# Mutations in a minibinder designed against antitoxin HigA-1

The target is the antitoxin HigA-1 from Corynebacterium.

Target sequence: MSNSLTTTDTNNHADTEITPAPHPGEILALEFLEPMNLTQYRLAQDIGVAESQISKLIHGKISLTAPLAVRLAAYFGNSAEFWSGIQQSYDLFHARLTIDVSNIPTRKIA

Starting binder sequence: SLEEEVEKFVKELKEKIKKLFDEGKVEEAAELLVKEIKENMGNEGDWLVDLIEKNSNREDVILQALKIFKRYMKEKVKKLLQ

This is the structural model for those sequences.
Amino acid sequence: MSNSLTTTDTNNHADTEITPAPHPGEILALEFLEPMNLTQYRLAQDIGVAESQISKLIHGKISLTAPLAVRLAAYFGNSAEFWSGIQQSYDLFHARLTIDVSNIPTRKIA
Amino acid sequence: SLEEEVEKFVKELKEKIKKLFDEGKVEEAAELLVKEIKENMGNEGDWLVDLIEKNSNREDVILQALKIFKRYMKEKVKKLLQ
């Protein structure tokens, strides 16, 4: 089934909308580190994780996990839900692009 | 100037959102911000709309989304003036 990426209409239900989504590492870099002049090294030290973990996150090599979302939220004074929501949007965007569901039946409890 | 118009627009938007928060109308604030994102960011804002709509009852998410929108608007003006 090529309901993949060439059209958005074949699976365009209100509850199946595909939206482009950045990796949360990009948001961390562009919306937090850059405006604050905050280095990856300083962030990693301040929240108690390896600098390599922050580098991988920023380059999109690892997911932003719930434990990391909690650490970032505490540090920046926002919510874990902000971070986890971005990760969820990213994950769902890419899953919808790669997973073929055309042969999966819908089953409802009636 | 264009820069001044954008700064005024974002300031007024923030004031409207905060007033809605004070009135307990958090979901209306979410809807207002979603409208502005769609009008000003087009498809580049789709992920931010999704984030807000999934968290439409959370003031903190809406305010952080507003900060991202503000940065986008300021960058958009800078590009137009280059």

All structures and effects described here come from computational prediction, and binding has not been measured.

## E44R

Binder E44 lies in the loop before helix 3 and has no stable contact with the target. On a first pass, the model suggests that E44R helps binding.

The arginine packs against target T19, a contact that binder D46 gives up as the pose shifts. Binder N43 also gains a hydrogen bond to the backbone of target E17. This stretch of the target is acidic, so replacing a negative charge with a long, positive side chain plausibly eases the approach. E44R joins the parent sequence, the best design so far.

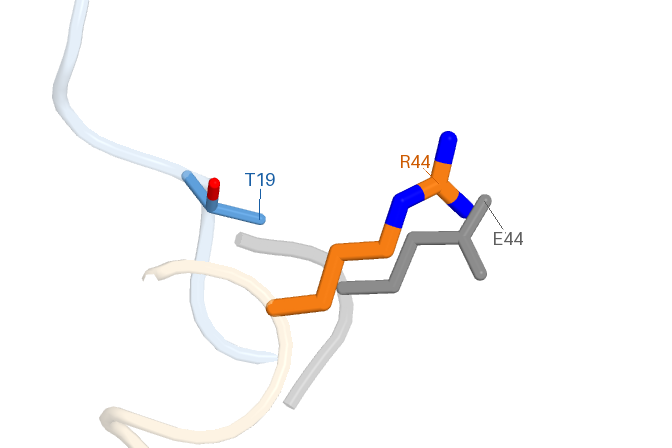
E44R beside target T19, with the old side chain in gray, the new one in orange and target residues in blue. Only one of the repeated predictions is pictured each time, with dashes for its possible hydrogen bonds; some don't hold up in repeat predictions, and the text doesn't count them.

## R44K and I68A

Binder R44 rests on target T19, while I68, in binder helix 4, packs against target E31 and F82. Together, R44K and I68A greatly weaken the predicted affinity.

The model finds no reliable binding pose. Lysine keeps the charge but lacks arginine's flat guanidinium group, and alanine removes most of a hydrophobic side chain. Either change could be responsible, and neither is kept.

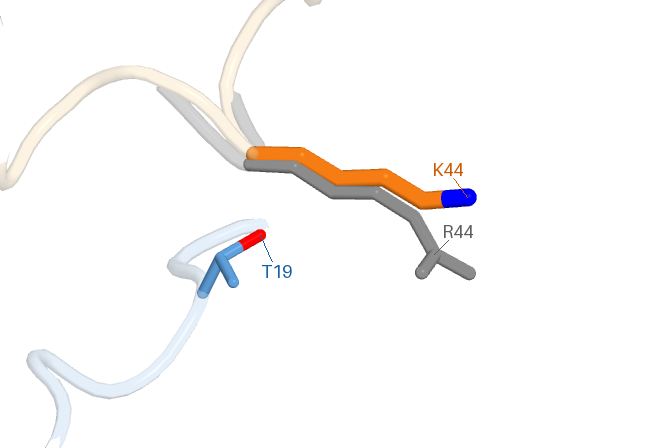
R44K near target T19, with the mutant laid onto the parent's pose.

## L51M

L51, in binder helix 3, packs against target F82 and G85. The main prediction for L51M is that it sharply weakens the interaction.

The mutant cannot be placed on the target with confidence. Methionine is also hydrophobic, but it is longer, unbranched and more flexible, so this patch may depend on leucine's compact shape. L51 stays.

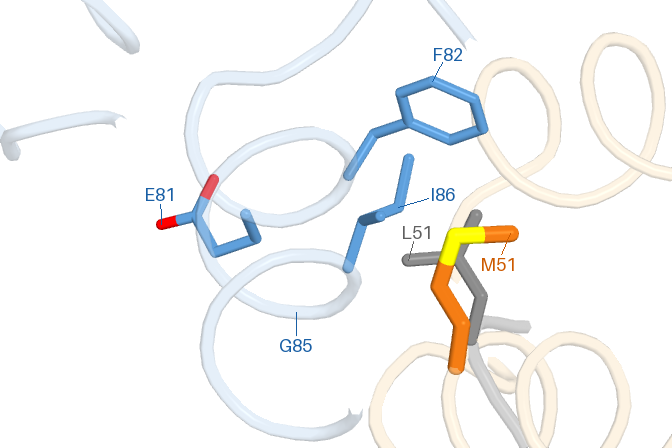
L51M with target E81, F82, G85 and I86.

## D50N

D50, also in binder helix 3, forms a hydrogen bond with target S89. D50N is predicted to be unfavorable for binding.

Asparagine preserves that bond, but the pose shifts. Binder N43 loses its bond to the target E17 backbone, and binder W47 and R58 stop packing against target I86 and E81, respectively. The aspartate's charge may help set the binder's orientation in a way that a neutral amide does not. The mutation is discarded.

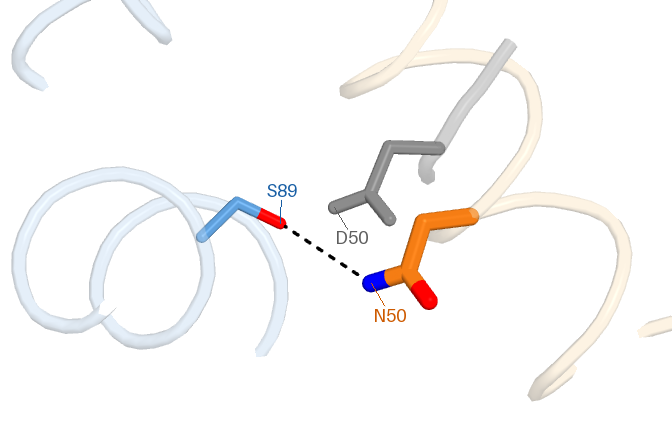
D50N beside target S89.

## R44H and D50L

In the parent sequence, R44 packs against target T19 and D50 bonds to target S89. According to the model, combining R44H and D50L likely diminishes binding by a large margin.

No dependable pose emerges. Histidine is shorter than arginine and mostly uncharged, while leucine's side chain cannot form a hydrogen bond. Their separate effects are unknown, and both are dropped.

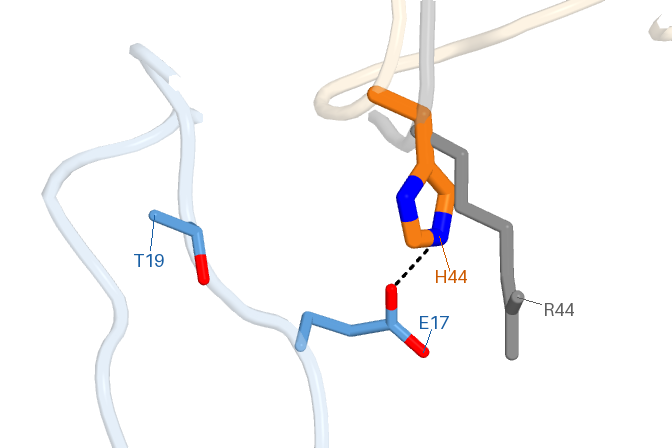
R44H with target E17 and T19.

## D60M

D60, near the start of binder helix 4, forms hydrogen bonds with the backbone and side chain of target S79. In the prediction, D60M seems to hurt binding.

Methionine loses these bonds and only grazes target G77 and N78. A short carboxylate is well suited to accepting bonds from a serine and its backbone, and the longer nonpolar side chain apparently offers little in return. D60 is retained.

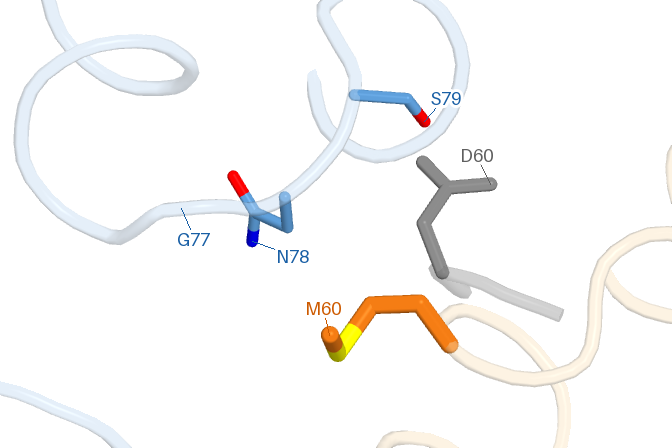
D60M with target G77, N78 and S79.

## V61L

V61, in binder helix 4, packs against target F82. V61L lowers the computed affinity for the target.

Leucine still reaches F82, and binder R71 gains a hydrogen bond to the backbone of target L30. However, the neighboring binder D60 loses its bonds to target S79. The extra bulk probably displaces that polar anchor, reinforcing the lesson of D60M. The parent sequence keeps V61.

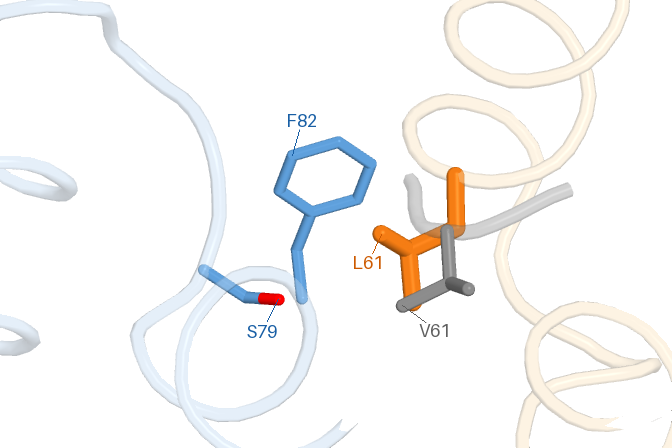
V61L with target S79 and F82.

## R71M

R71, farther along binder helix 4, forms a salt bridge with target E34. The central point about R71M is that it is expected to weaken the interaction severely.

The model no longer settles on a credible complex. Methionine offers a long side chain without a charge or a hydrogen bond donor, which suggests that this acidic part of the target needs arginine's polar tip. R71 remains.

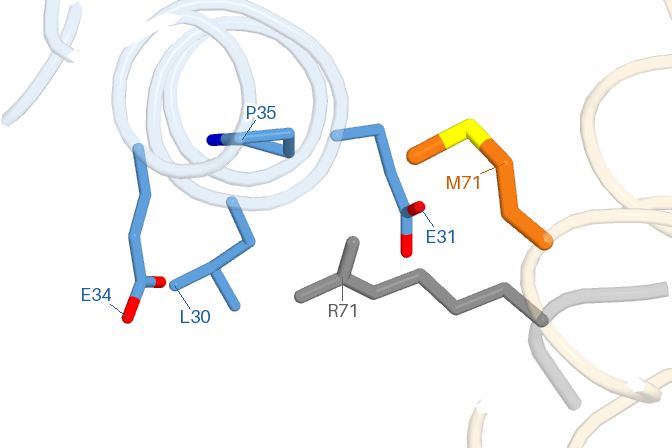
R71M with target L30, E31, E34 and P35.

## D50Y

This mutant replaces binder D50, the hydrogen bond partner of target S89, with tyrosine. D50Y is computed to be unfavorable for binding.

Tyrosine bonds to target Q88 and packs against Q88, S89 and L92, but the pose shifts and binder R58 stops packing against target E81. As with D50N, removing the charge accompanies a disturbance elsewhere, which the added local contact seemingly cannot offset. The mutation is not adopted.

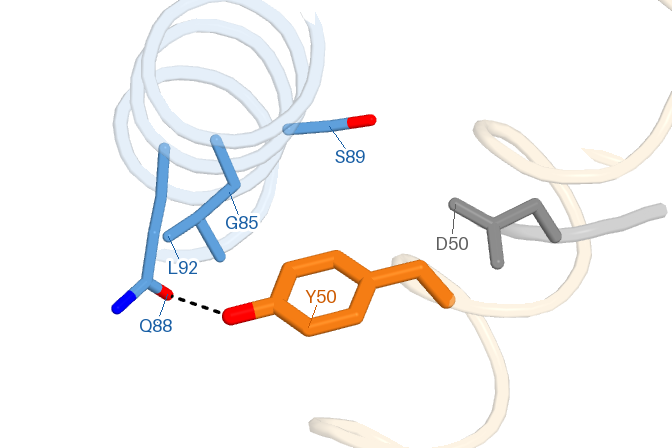
D50Y with target G85, Q88, S89 and L92.

## R58K and Q64I

R58, in the binder loop before helix 4, packs against target E81 and forms a salt bridge with it. Q64, within that helix, packs against target F32 and F82. The model indicates that R58K with Q64I likely diminishes binding.

Isoleucine still contacts both phenylalanines, whereas lysine leaves E81 and merely brushes target S79. The pose shifts, separating binder N43 from target E17, binder W47 from target I27 and binder D50 from target S89. These scattered losses may explain the decline, but this mutant cannot assign them to either mutation. Both are set aside.

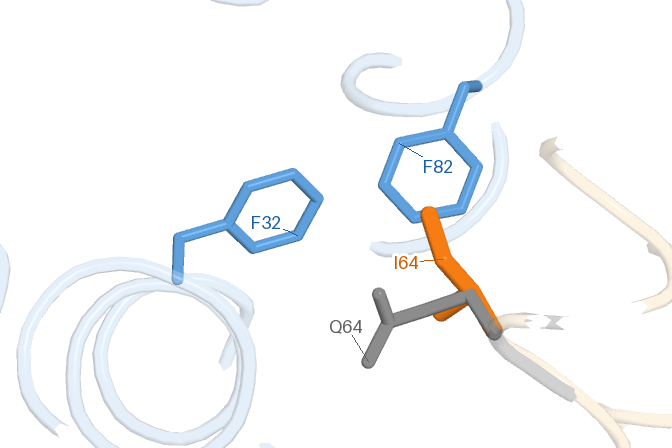
Q64I with target F32 and F82, with the parent binder laid onto the new pose.

## G45L

Binder G45 follows R44 in the loop and makes no lasting contact with the target. In the model, G45L appears to help binding.

Leucine packs against target T19. In the shifted pose, binder R44 forms a backbone-to-backbone hydrogen bond with T19, and binder D60 packs against target N78 and S79. Binder N43 loses its bond to target E17, and binder W47 moves off target I27 and I86. Replacing glycine adds nonpolar surface and may also stiffen the loop in a shape suited to backbone pairing. G45L joins E44R in the parent sequence.

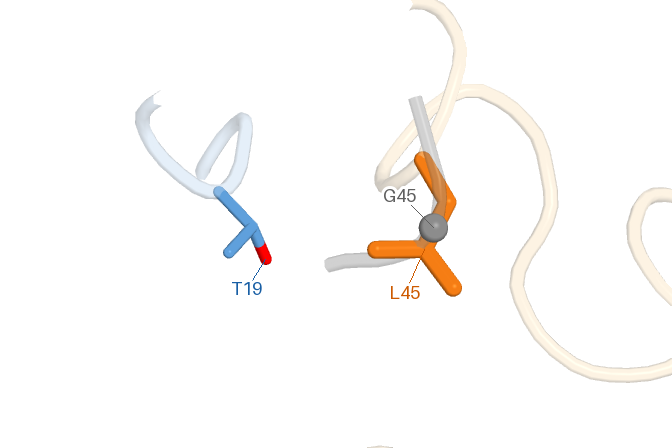
G45L beside target T19.

## R71Y

In the current parent sequence, R71 bonds to the backbone of target L30, packs against L30 and E31, and forms salt bridges with E31 and E34. R71Y causes a large drop in predicted affinity.

The binder is left without a well-defined pose. Tyrosine can pack and donate a hydrogen bond, but like methionine it cannot form a salt bridge, again pointing to a need for positive charge. R71 is kept.

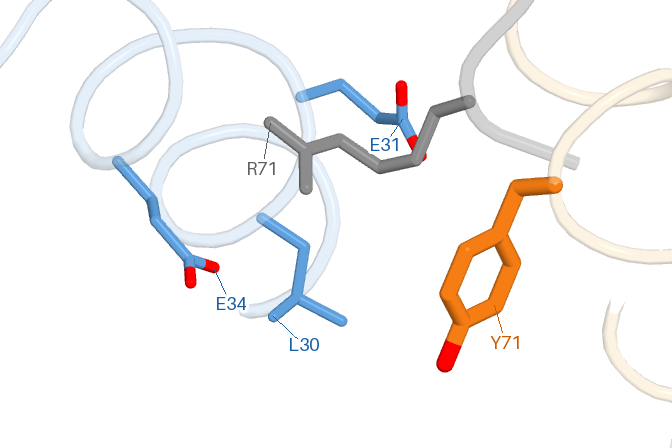
R71Y with target L30, E31 and E34.

## I68V and R71H

Binder I68 packs against target E31 and F82, one helical turn from R71 and its salt bridges to target E31 and E34. The key prediction is that I68V with R71H greatly weakens the interaction.

Again, no trustworthy pose is found. Valine shortens the hydrophobic contact, and histidine lacks arginine's reach and dependable charge. Given R71M and R71Y, losing the arginine could be sufficient, so the effect of I68V remains unknown. Neither mutation is carried forward.

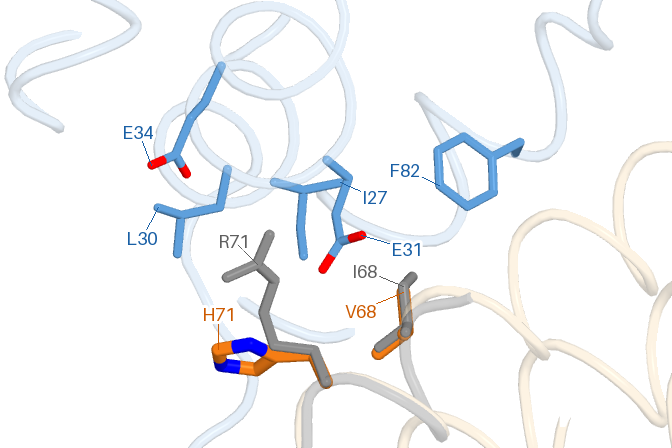
R71H and I68V with target I27, L30, E31, E34 and F82, with the mutant laid onto the parent's pose.

## N40Q and K76F

Neither N40, in binder helix 2, nor K76, in binder helix 4, contacts the target consistently. The combination of N40Q and K76F is predicted to be favorable for binding.

Both new residues engage the target's N-terminus. Q40 forms hydrogen bonds to the backbone of target N3 and L5, including a backbone-to-backbone bond with L5, and F76 packs against L5. Binder F9 now touches target M1, while binder E39 bonds to target S4 and binder W47 to the target T19 backbone. Glutamine's longer reach and phenylalanine's nonpolar ring may together hold this segment in place, though their contributions cannot be separated. Both enter the parent sequence.

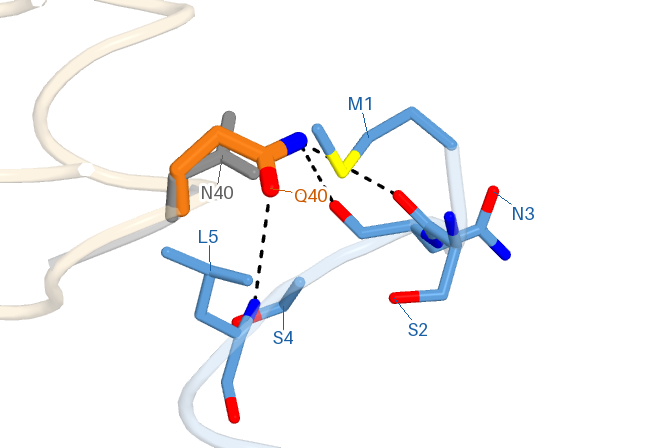
N40Q with target M1, S2, N3, S4 and L5, with the parent binder laid onto the new pose.

## R58K and E59P

Binder R58 packs against target E81 and pairs with its charge, while E59, at the start of binder helix 4, has no persistent target contact. The model suggests that R58K with E59P likely has no appreciable effect on binding.

K58 keeps the packing but not the salt bridge, and P59 stays clear of the target. Binder F9 and E39 lose their contacts with target M1 and S4, and binder D60 stops packing against target S79. Proline is often tolerated at the start of a helix, but the contacts do not explain why these losses cost so little. The parent sequence is unchanged.

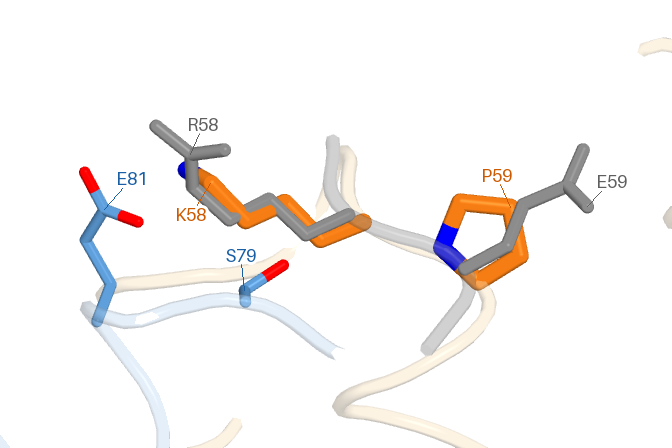
R58K and E59P with target S79 and E81.

## R58K

Here the only residue replaced is binder R58, which packs against target E81 and forms a salt bridge with it. R58K seems neutral for predicted binding.

Lysine again keeps the packing without the salt bridge, and binder Q40 gains a backbone-to-backbone hydrogen bond with target T6. That salt bridge therefore appears dispensable. The result also casts suspicion on Q64I in the earlier pair, although the parent sequence was different then. R58K is not kept.

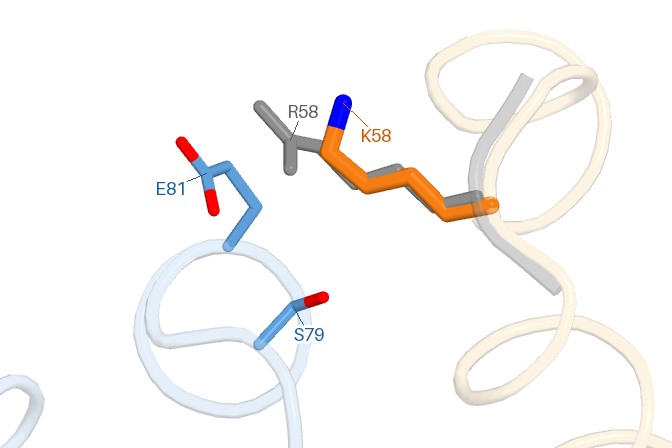
R58K with target S79 and E81.

## The final design and the target's preferences

The best design carries N40Q, E44R, G45L and K76F. It has a confidently modelled interface and is predicted to bind far better than the starting binder.

Final binder sequence: SLEEEVEKFVKELKEKIKKLFDEGKVEEAAELLVKEIKEQMGNRLDWLVDLIEKNSNREDVILQALKIFKRYMKEFVKKLLQ

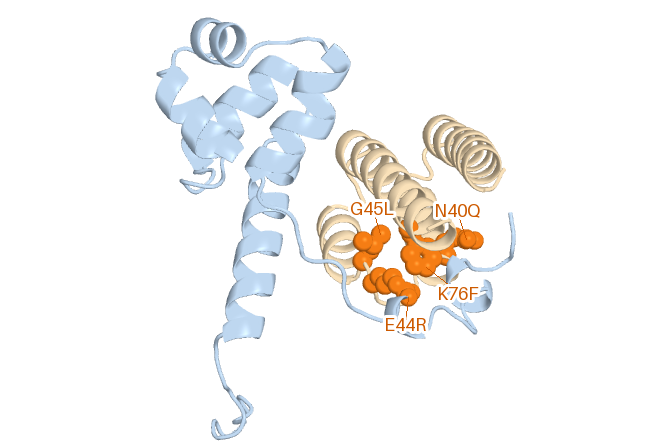
The final complex, with the target in pale blue, the binder in pale orange and side chains that differ from the start as orange spheres.

The predictions favor a closely fitted core around target F82, formed by binder L51, V61, Q64 and I68. Leucine is preferred to methionine at 51, and valine to leucine at 61. Positions 64 and 68 were changed only in pairs, so keeping them is a precaution.

Around this core, the model favors arginine at binder position 71, facing target E31 and E34, and aspartate at 60, bonded to target S79. Aspartate also outperforms the replacements tried at 50, even though it has no steady target contact in the final complex. Position 58 accepts arginine or lysine.

The predicted gains come from gripping the target's N-terminal region. Binder R44 forms a salt bridge with target D9 and bonds to the backbone of D15 and T19, while hydrophobic binder L45 covers T19. Polar Q40 and aromatic F76 on the binder together hold the segment around target L5.

The changes to avoid, according to these predictions, are removing the charge at binder positions 50, 60 or 71 and reshaping the side chains at 51 or 61, even conservatively.